Reshaping a nanobody against adenosylmethionine decarboxylase

The starting design is a 124-residue nanobody whose three binding loops rest against helices and an adjoining loop of its target, adenosylmethionine decarboxylase from Bacteroidota.

Target sequence: MYNPGTHLIVSLVSDQQELLNSYEQFKTFTNHLIATHHLKMLGAVYHNFSPAGYTGVVCLSESHISIHTWPEHGLINMDIYLSNYERSNDDTVNKLYESYLDFFKAAVRELHTIKR

Starting nanobody: QVQLVETGGGLVQPGGSLRLSCAASGFFVELRATGWARQVPGKGLEWVSYIDVLDDADYQSSVKGRFTISRDNAKSTVYLQMNSLKPEDTAVYYCARTLYDGSLDSPGFRAAYWGQGTQVTVSS

Computed backbone of the complex, before any changes:
Amino acid sequence: MYNPGTHLIVSLVSDQQELLNSYEQFKTFTNHLIATHHLKMLGAVYHNFSPAGYTGVVCLSESHISIHTWPEHGLINMDIYLSNYERSNDDTVNKLYESYLDFFKAAVRELHTIKR
Amino acid sequence: QVQLVETGGGLVQPGGSLRLSCAASGFFVELRATGWARQVPGKGLEWVSYIDVLDDADYQSSVKGRFTISRDNAKSTVYLQMNSLKPEDTAVYYCARTLYDGSLDSPGFRAAYWGQGTQVTVSS
């Protein structure tokens, strides 16, 4: 029986311009976050826009994390999706989300939870 | 379950030192912002120090240069080294996990989880 995973679709607001301008610190933190939670990263693509902002997708064996920033609006759009195939990851999805709130020092603009 | 347990308080003379420890469980200390607040007698709860997930530390102006926050990820422990203690540092000290608090100037220090506290008394 297929067990739906948790997909968080989130918009955050942050005044931490350096963290919204380029992906390097986000990438470093995300790699540590993934390793600490024993998730397996299969690959990642990041791109810094000119003059500021970035996009990224992190491919996990258990699904993905995506990000797109809009520094001129103080806005971060993210997807955090983990499957529940071999183990429950619903708690881990929330822990990743909370760590990103701390990373960006963010307020939540919008949060949607989808089971898929 | 998130749990925070403070130890290391006690009675110390002015100018002395103490090291507070906060044993954490239920989360990874390196992936969450944590800090210390204190309840000073006759005053409200006030923040003391904060360490974020980027290892940047901040301090209330009255303790800056005297107190140092740190953490040991392998032991799941956050520390507050308190040097050159003054009678006005007398308080119950609480370890906290914050959800978000970039300023630490806010009264009421926005923590989702608190320890039970440890008493520090600085007196002759």

Residues are numbered sequentially along each chain, not by an antibody scheme. The nanobody's CDR1 lies along the target helix bearing Phe29 to His37 and reaches a second helix bearing Glu98 and Asp102. CDR2 meets the target's Leu19, Phe29, Phe103 and Lys105, while CDR3 lies beside the target stretch from Glu98 to Ala106.

All structures and changes in binding described here are computed, not measured. Each step makes one or more substitutions in the current lead, the best nanobody so far.

1. The binder's Leu99 rests on target Leu101, and its CDR3 neighbour Tyr100 on target Lys105 and Ala106. What is the predicted effect on binding of Leu99 to Glu with Tyr100 to Phe? Negative. Glu99 only grazes target Asp102, Phe100 keeps just target Lys105, and the binder's Arg97 loses its salt bridge to target Glu98. A new negative charge beside an acidic helix is a plausible cause, though this step alone cannot separate the substitutions.

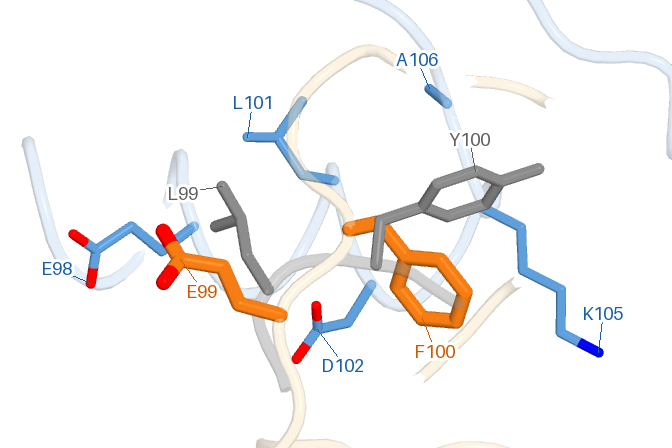
Leu99 to Glu and Tyr100 to Phe, with old side chains in gray, new ones in orange, and target Glu98, Leu101, Asp102, Lys105 and Ala106 in blue. Dashes in these pictures mark polar contacts in a single prediction; the text goes by what most predictions agree on, which may be fewer bonds.

2. In CDR1, Phe28 lies against target Thr36 and His37; in CDR3, Thr98 brushes target Asp102 and Leu99 meets target Leu101. Does a variant with Phe28 to Asn, Thr98 to His and Leu99 to His outperform the current lead? No, it is predicted to bind far worse. The complex cannot be modelled reliably. Losing two hydrophobic side chains may matter, but no single substitution can be blamed.

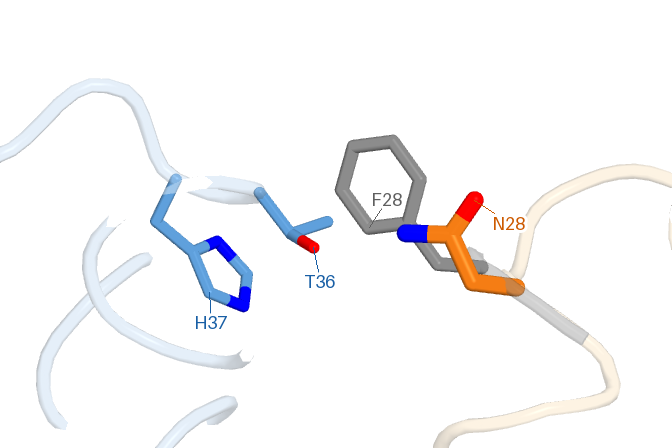
Phe28 to Asn beside target Thr36 and His37.

3. Leu54 of CDR2 nestles against target Leu19 and Phe103. Would you rate Leu54 to Tyr as positive, negative or null for predicted affinity? Negative, most likely, and strongly so. No dependable binding position emerges. This hydrophobic patch probably fits a leucine better than a longer, rigid ring with a polar tip.

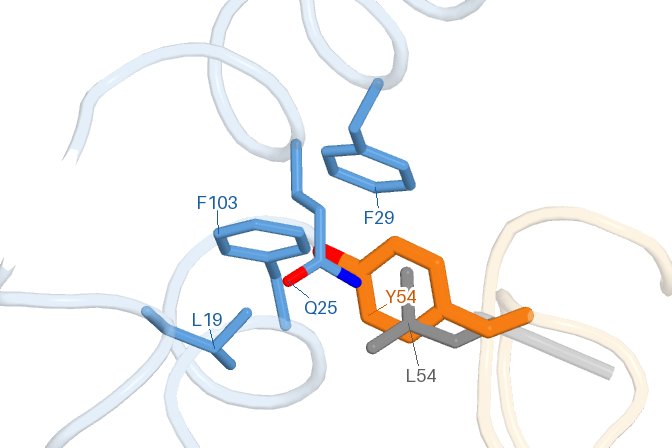
Leu54 to Tyr, laid onto the earlier design's pose, with target Leu19, Gln25, Phe29 and Phe103.

4. The ring of binder Phe28 covers target Thr36 and His37. Does the nanobody bind better with Phe28 to Pro? No, far worse, by prediction. Proline still meets Thr36 but no longer reaches His37, and a new hydrogen bond from binder Glu30 to target His32 does not compensate. Proline offers less surface and restricts the backbone, and either could explain the drop.

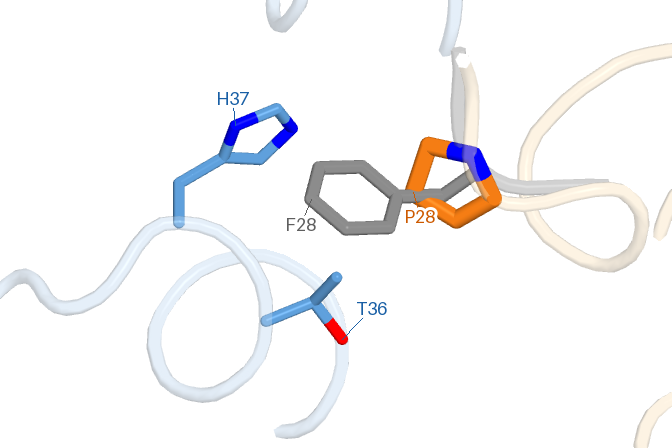
Phe28 to Pro beside target Thr36 and His37.

5. Arg32 of CDR1 lies against target Glu98 and Asp102 and forms salt bridges with both. What does Arg32 to Tyr do to the modelled strength of the complex? It weakens it greatly. The nanobody's placement becomes uncertain, presumably because a neutral ring cannot replace the positive charge that matches these acids.

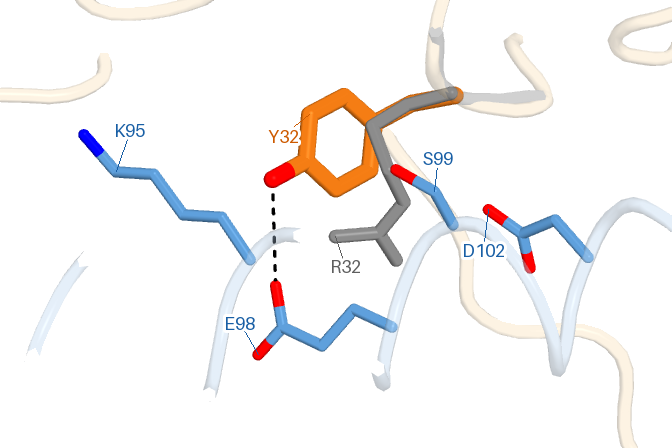
Arg32 to Tyr with target Lys95, Glu98, Ser99 and Asp102.

6. Tyr100 of CDR3 leans on Lys105 and Ala106 in a target loop. Does Tyr100 to Phe, on its own, compromise binding? No, it is a predicted improvement, and this variant becomes the current lead. The ring stays on Lys105 and gives up Ala106, so the contacts do not explain the gain; perhaps the hydroxyl is costly to shield from water. The result also points to binder Glu99 as the liability in step 1.

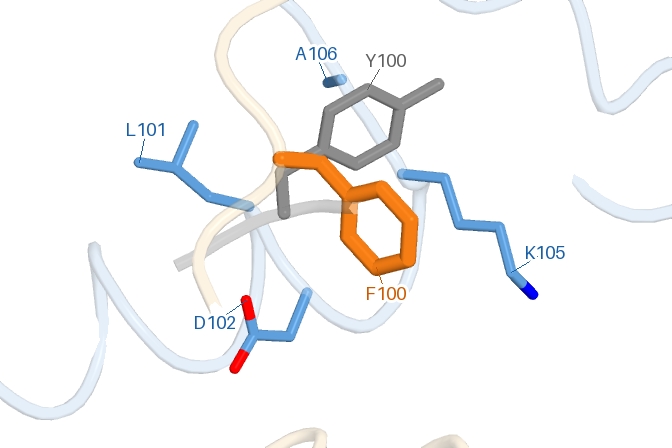
Tyr100 to Phe with target Leu101, Asp102, Lys105 and Ala106.

7. Leu31 of CDR1 touches target Phe29, Leu33 and Thr36 and makes a backbone hydrogen bond to target Ser99. Binder Phe28 covers target Thr36 and His37, and binder Leu54 meets target Leu19 and Phe103. How do Phe28 to Leu, Leu31 to Phe and Leu54 to Lys affect computed binding? Negatively, and by a wide margin. No trustworthy arrangement is found. A charge on the hydrophobic patch is one suspect, and the reshaped CDR1 is another.

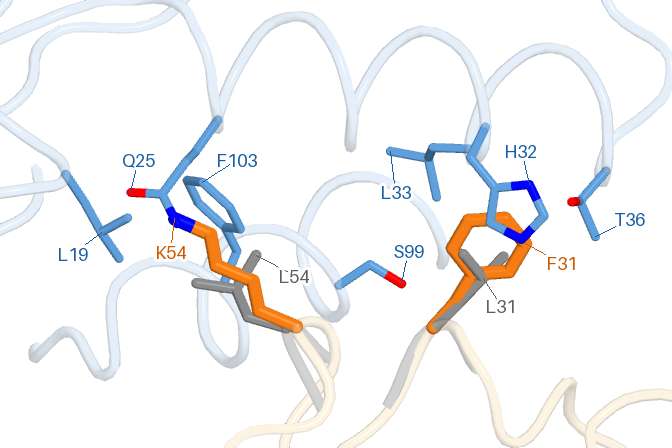
Leu31 to Phe and Leu54 to Lys, laid onto the earlier design's pose, with target residues including Leu19, Leu33, Thr36 and Phe103.

8. Ala33 of CDR1 sits against target Asp102 and hydrogen-bonds to it through the backbone. Binder Thr98 skims the same acid, while binder Phe28 rests on target Thr36 and His37. Does combining Phe28 to Pro, Ala33 to Thr and Thr98 to Ile beat the current lead? No, predicted binding falls far short. The model is too uncertain to show contacts. The proline, damaging alone in step 4, could be enough to explain this.

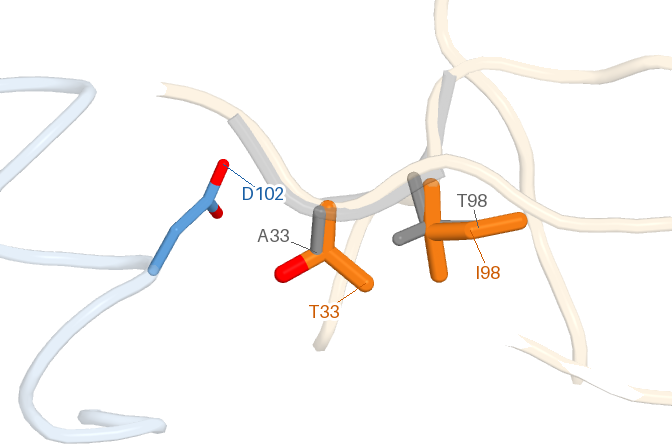
Ala33 to Thr and Thr98 to Ile, laid onto the earlier design's pose, beside target Asp102.

9. Asp101 of CDR3 makes only glancing contact with target Ala106. Is Asp101 to Leu positive, negative or null for expected affinity? Negative, most likely. The leucine merely brushes target Lys105, so the contacts say little. A greasy side chain with nowhere to bury itself may be a poor trade for a well-hydrated acid.

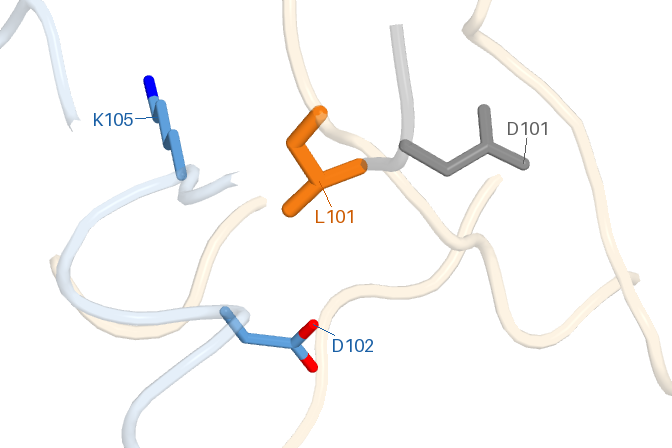
Asp101 to Leu, with the old binder laid onto the new pose, near target Asp102 and Lys105.

10. The binder's Phe28 meets target Thr36 and His37, its Ala33 holds target Asp102, and its Phe100 lies on target Lys105. Is binding better with Phe28 to Pro, Ala33 to Thr and Phe100 to Tyr? No, it is predicted to be much worse. The nanobody finds no convincing seat. This set repeats the unfavorable proline and undoes step 6, so it reveals little about the threonine.

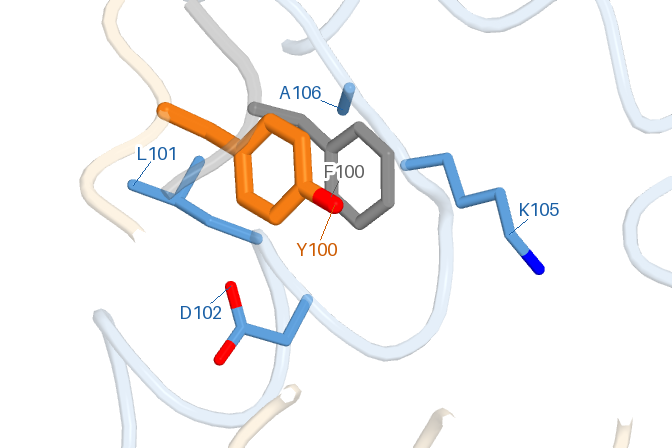
Phe100 to Tyr, laid onto the earlier design's pose, with target Leu101, Asp102, Lys105 and Ala106.

11. Tyr50 of CDR2 just reaches target Lys105, which binder Phe100 contacts more fully; binder Phe28 lies over target Thr36 and His37. What do Phe28 to Ser, Tyr50 to Glu and Phe100 to Glu do to the complex? They sharply weaken it in the prediction. Its geometry is left unresolved. Acids near a lysine might seem attractive, but any such benefit is probably outweighed by removing three aromatic rings.

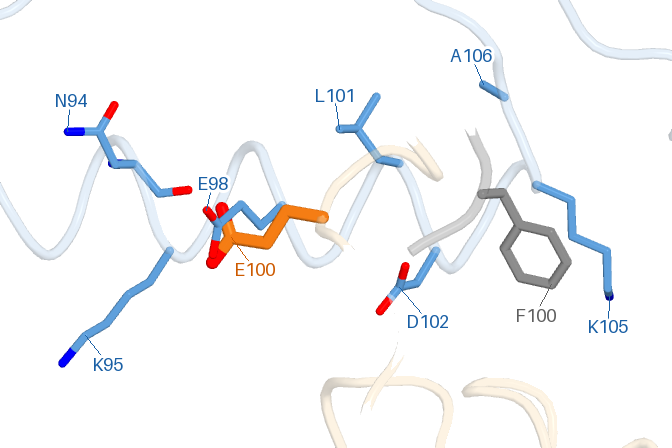
Phe100 to Glu, laid onto the earlier design's pose, with target residues including Glu98, Leu101, Asp102 and Lys105.

12. Asp52 of CDR2 forms a salt bridge with target Lys105, the residue that binder Phe100 leans on and binder Tyr50 grazes. Do Tyr50 to Ala, Asp52 to Pro and Phe100 to Val compromise binding? Yes, severely, according to the computation. There is no reliable structure to inspect. Together the substitutions strip away the lysine's charge partner and its aromatic neighbours, a likely cause that cannot be divided among them.

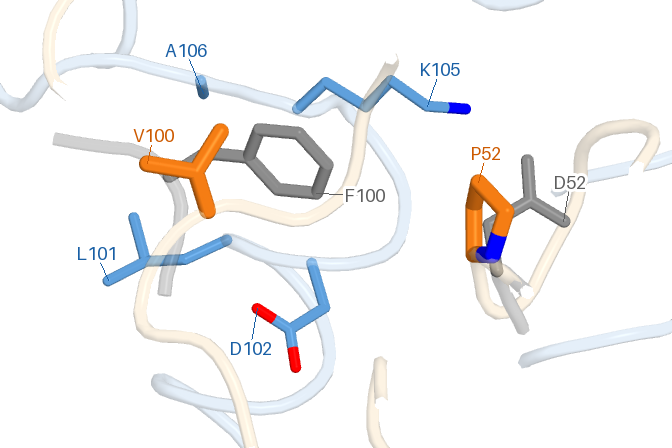
Phe100 to Val and Asp52 to Pro, laid onto the earlier design's pose, with target Leu101, Asp102, Lys105 and Ala106.

13. Binder Arg32 pairs with target Glu98 and Asp102. What is the effect of Arg32 to Gly on predicted binding? Strongly negative. Glycine scarcely reaches Asp102, and binder Ala33 no longer sits snugly against that acid. CDR3 picks up contacts, including a salt bridge from its Arg97 to target Asp102, without making up the loss. Since both a large neutral residue and a tiny one fare badly here, arginine's charge and reach appear to be what counts.

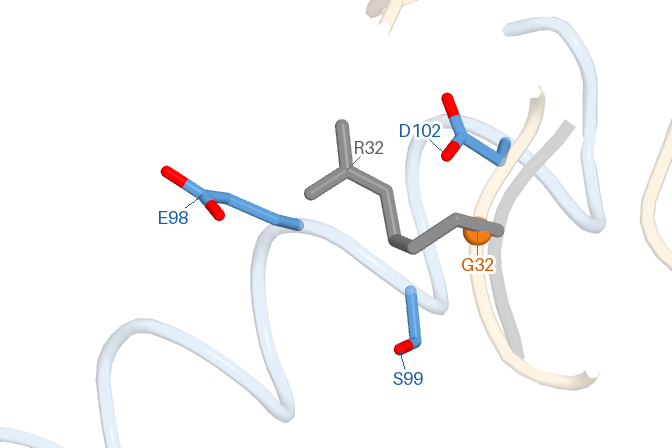
Arg32 to Gly with target Glu98, Ser99 and Asp102.

14. Binder Leu31 lies on target Phe29, Leu33 and Thr36, with its backbone hydrogen-bonded to target Ser99. Does the Leu31 to Val variant outperform the current lead? No, they are predicted to bind alike, and the lead is unchanged. Valine loses Thr36 but keeps the rest, while binder Arg32 gains contact with Ser99. A shorter aliphatic side chain seems sufficient for the hydrophobic part of this site.

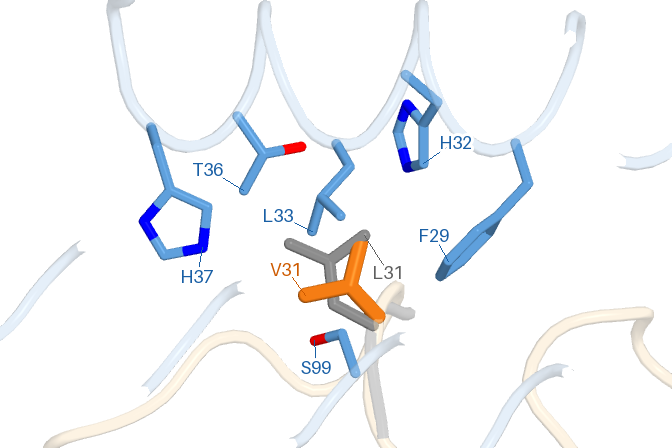
Leu31 to Val with target Phe29, His32, Leu33, Thr36, His37 and Ser99.

15. In CDR1, Glu30 rests on target His32, and Leu31 on target Phe29, Leu33 and Thr36; Leu104 of CDR3 has no lasting contact with the target. How would you rate Glu30 to Asp, Leu31 to Val and Leu104 to Gly for predicted affinity? Positive, most likely, and all three enter the current lead. Asp30 hydrogen-bonds to target His32, Val31 behaves as in step 14, and binder Phe100 gains contact with target Asp102. Valine alone is neutral, so the shorter acid or a more flexible CDR3 may be responsible, but neither is tested separately.

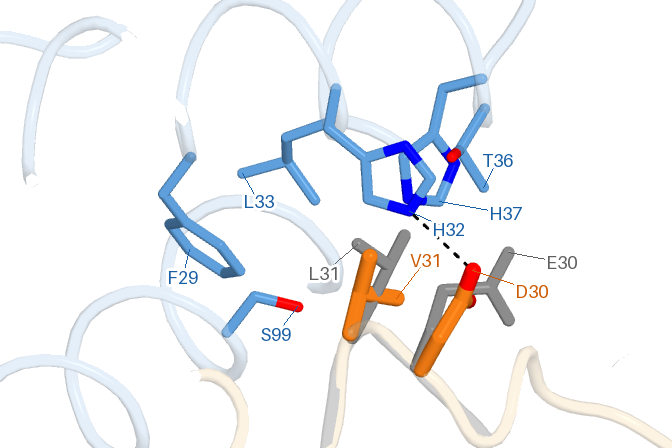
Leu31 to Val and Glu30 to Asp with target residues including Phe29, His32, Leu33 and Ser99.

16. Within CDR3, Leu99 touches target Leu101, whereas Pro107 makes no consistent contact. Does the nanobody bind better with Leu99 to Gln and Pro107 to Ser? Yes, it is predicted to, and both join the current lead. Neither new residue holds on to the target, but binder Gly102 now forms backbone-to-backbone hydrogen bonds with target Asp15 and Lys105. Binder Arg32 lies less closely on target Asp102 while keeping the salt bridge. One or both substitutions may let CDR3 settle differently, and glutamine lacks the negative charge introduced in step 1.

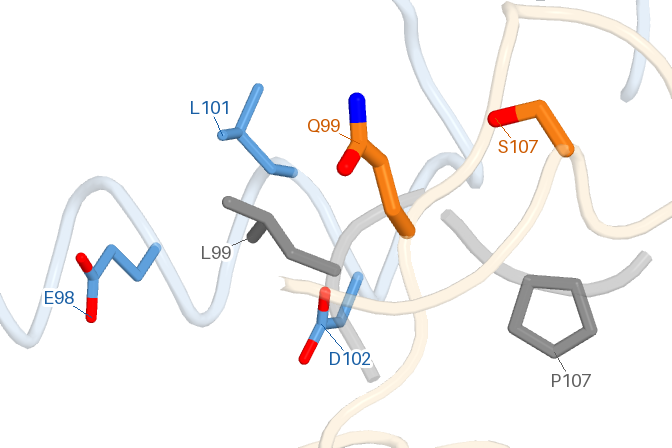
Leu99 to Gln and Pro107 to Ser with target Glu98, Leu101 and Asp102.

17. Binder Ala33 fits against target Asp102 with a backbone hydrogen bond, and binder Asp101 now brushes target Ala107. What do Ala33 to Thr and Asp101 to Leu do to the computed strength of the complex? They weaken it. Thr33 keeps the hydrogen bond but loses the close fit, and the new leucine only skims target Lys105, Ala106 and Ala107. Binder Tyr50, Phe100 and Gly102 lose their holds on target Lys105, Asp102 and Asp15, respectively. The leucine is also unfavorable in step 9, so the threonine's share is unclear.

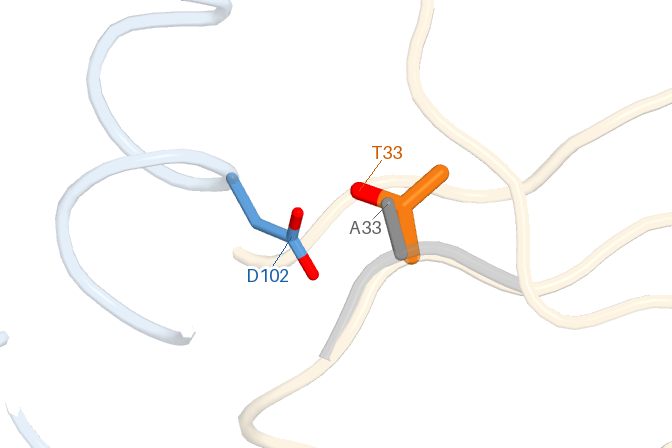
Ala33 to Thr beside target Asp102.

18. Binder Phe28 still spans target Thr36 and His37, and binder Asp101 lightly touches target Ala107. Do Phe28 to Pro and Asp101 to Leu compromise binding relative to the current lead? Yes, the predicted loss is large. Proline again misses target His37, and the leucine only grazes target Ala106 and Ala107. Binder Val31, Phe100 and Gly102 also give up their interactions with target Phe29, Asp102 and Asp15, respectively. Each substitution is unfavorable alone, so both probably contribute.

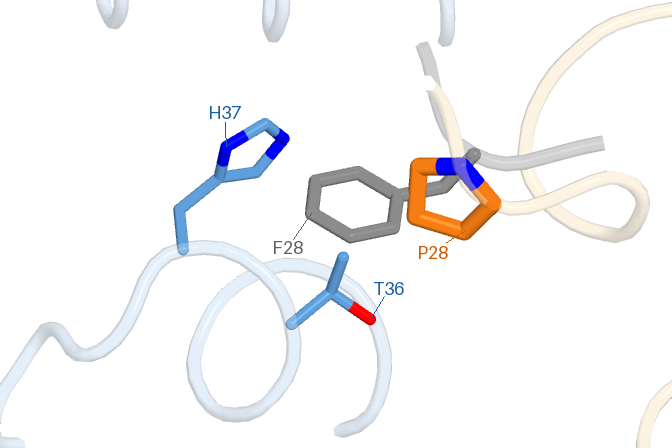
Phe28 to Pro with target Thr36 and His37.

The best design overall comes from step 16 and is predicted to bind far better than the start, with a confidently modelled interface. It carries Glu30 to Asp, Leu31 to Val, Leu99 to Gln, Tyr100 to Phe, Leu104 to Gly and Pro107 to Ser.

Final nanobody: QVQLVETGGGLVQPGGSLRLSCAASGFFVDVRATGWARQVPGKGLEWVSYIDVLDDADYQSSVKGRFTISRDNAKSTVYLQMNSLKPEDTAVYYCARTQFDGSGDSSGFRAAYWGQGTQVTVSS

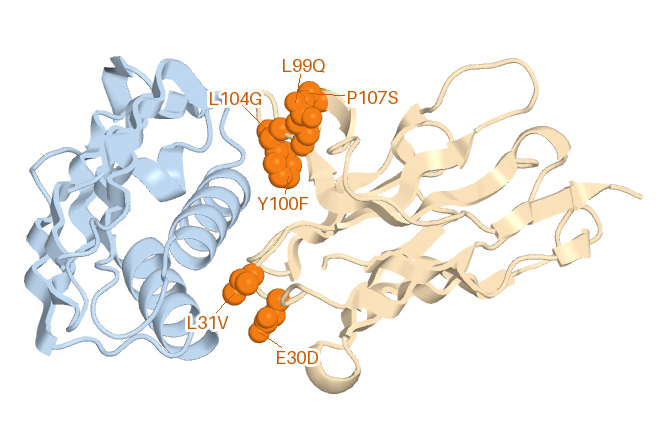
The whole final complex, with the target in pale blue, the binder in pale orange and the side chains that differ from the start as orange spheres.

Against this target, the predictions favor well-fitted hydrophobic side chains alongside matched charges. The clearest anchors on the binder are aromatic Phe28 over target Thr36 and His37, positive Arg32 at target Glu98 and Asp102, and aliphatic Leu54 against target Leu19 and Phe103. Binder position 31 accepts leucine or valine against target Phe29 and Leu33, and position 100 prefers phenylalanine to tyrosine beside target Lys105.

Other features of the favored design are not tested in isolation. Binder Asp52 and Arg97 form salt bridges with target Lys105 and Glu98, binder Asp30 hydrogen-bonds to target His32, and the binder's compact Ala33 and Val53 fit against target Asp102. The CDR3 backbone pairs with target Asp15 and Lys105, a reminder that residues without target contacts of their own may still shape the interface.

The predictions argue against proline at binder position 28, loss of the positive charge at 32, a bulky polar ring at 54, an acid at 99 beside the target's acidic helix, and leucine in place of the aspartate at 101.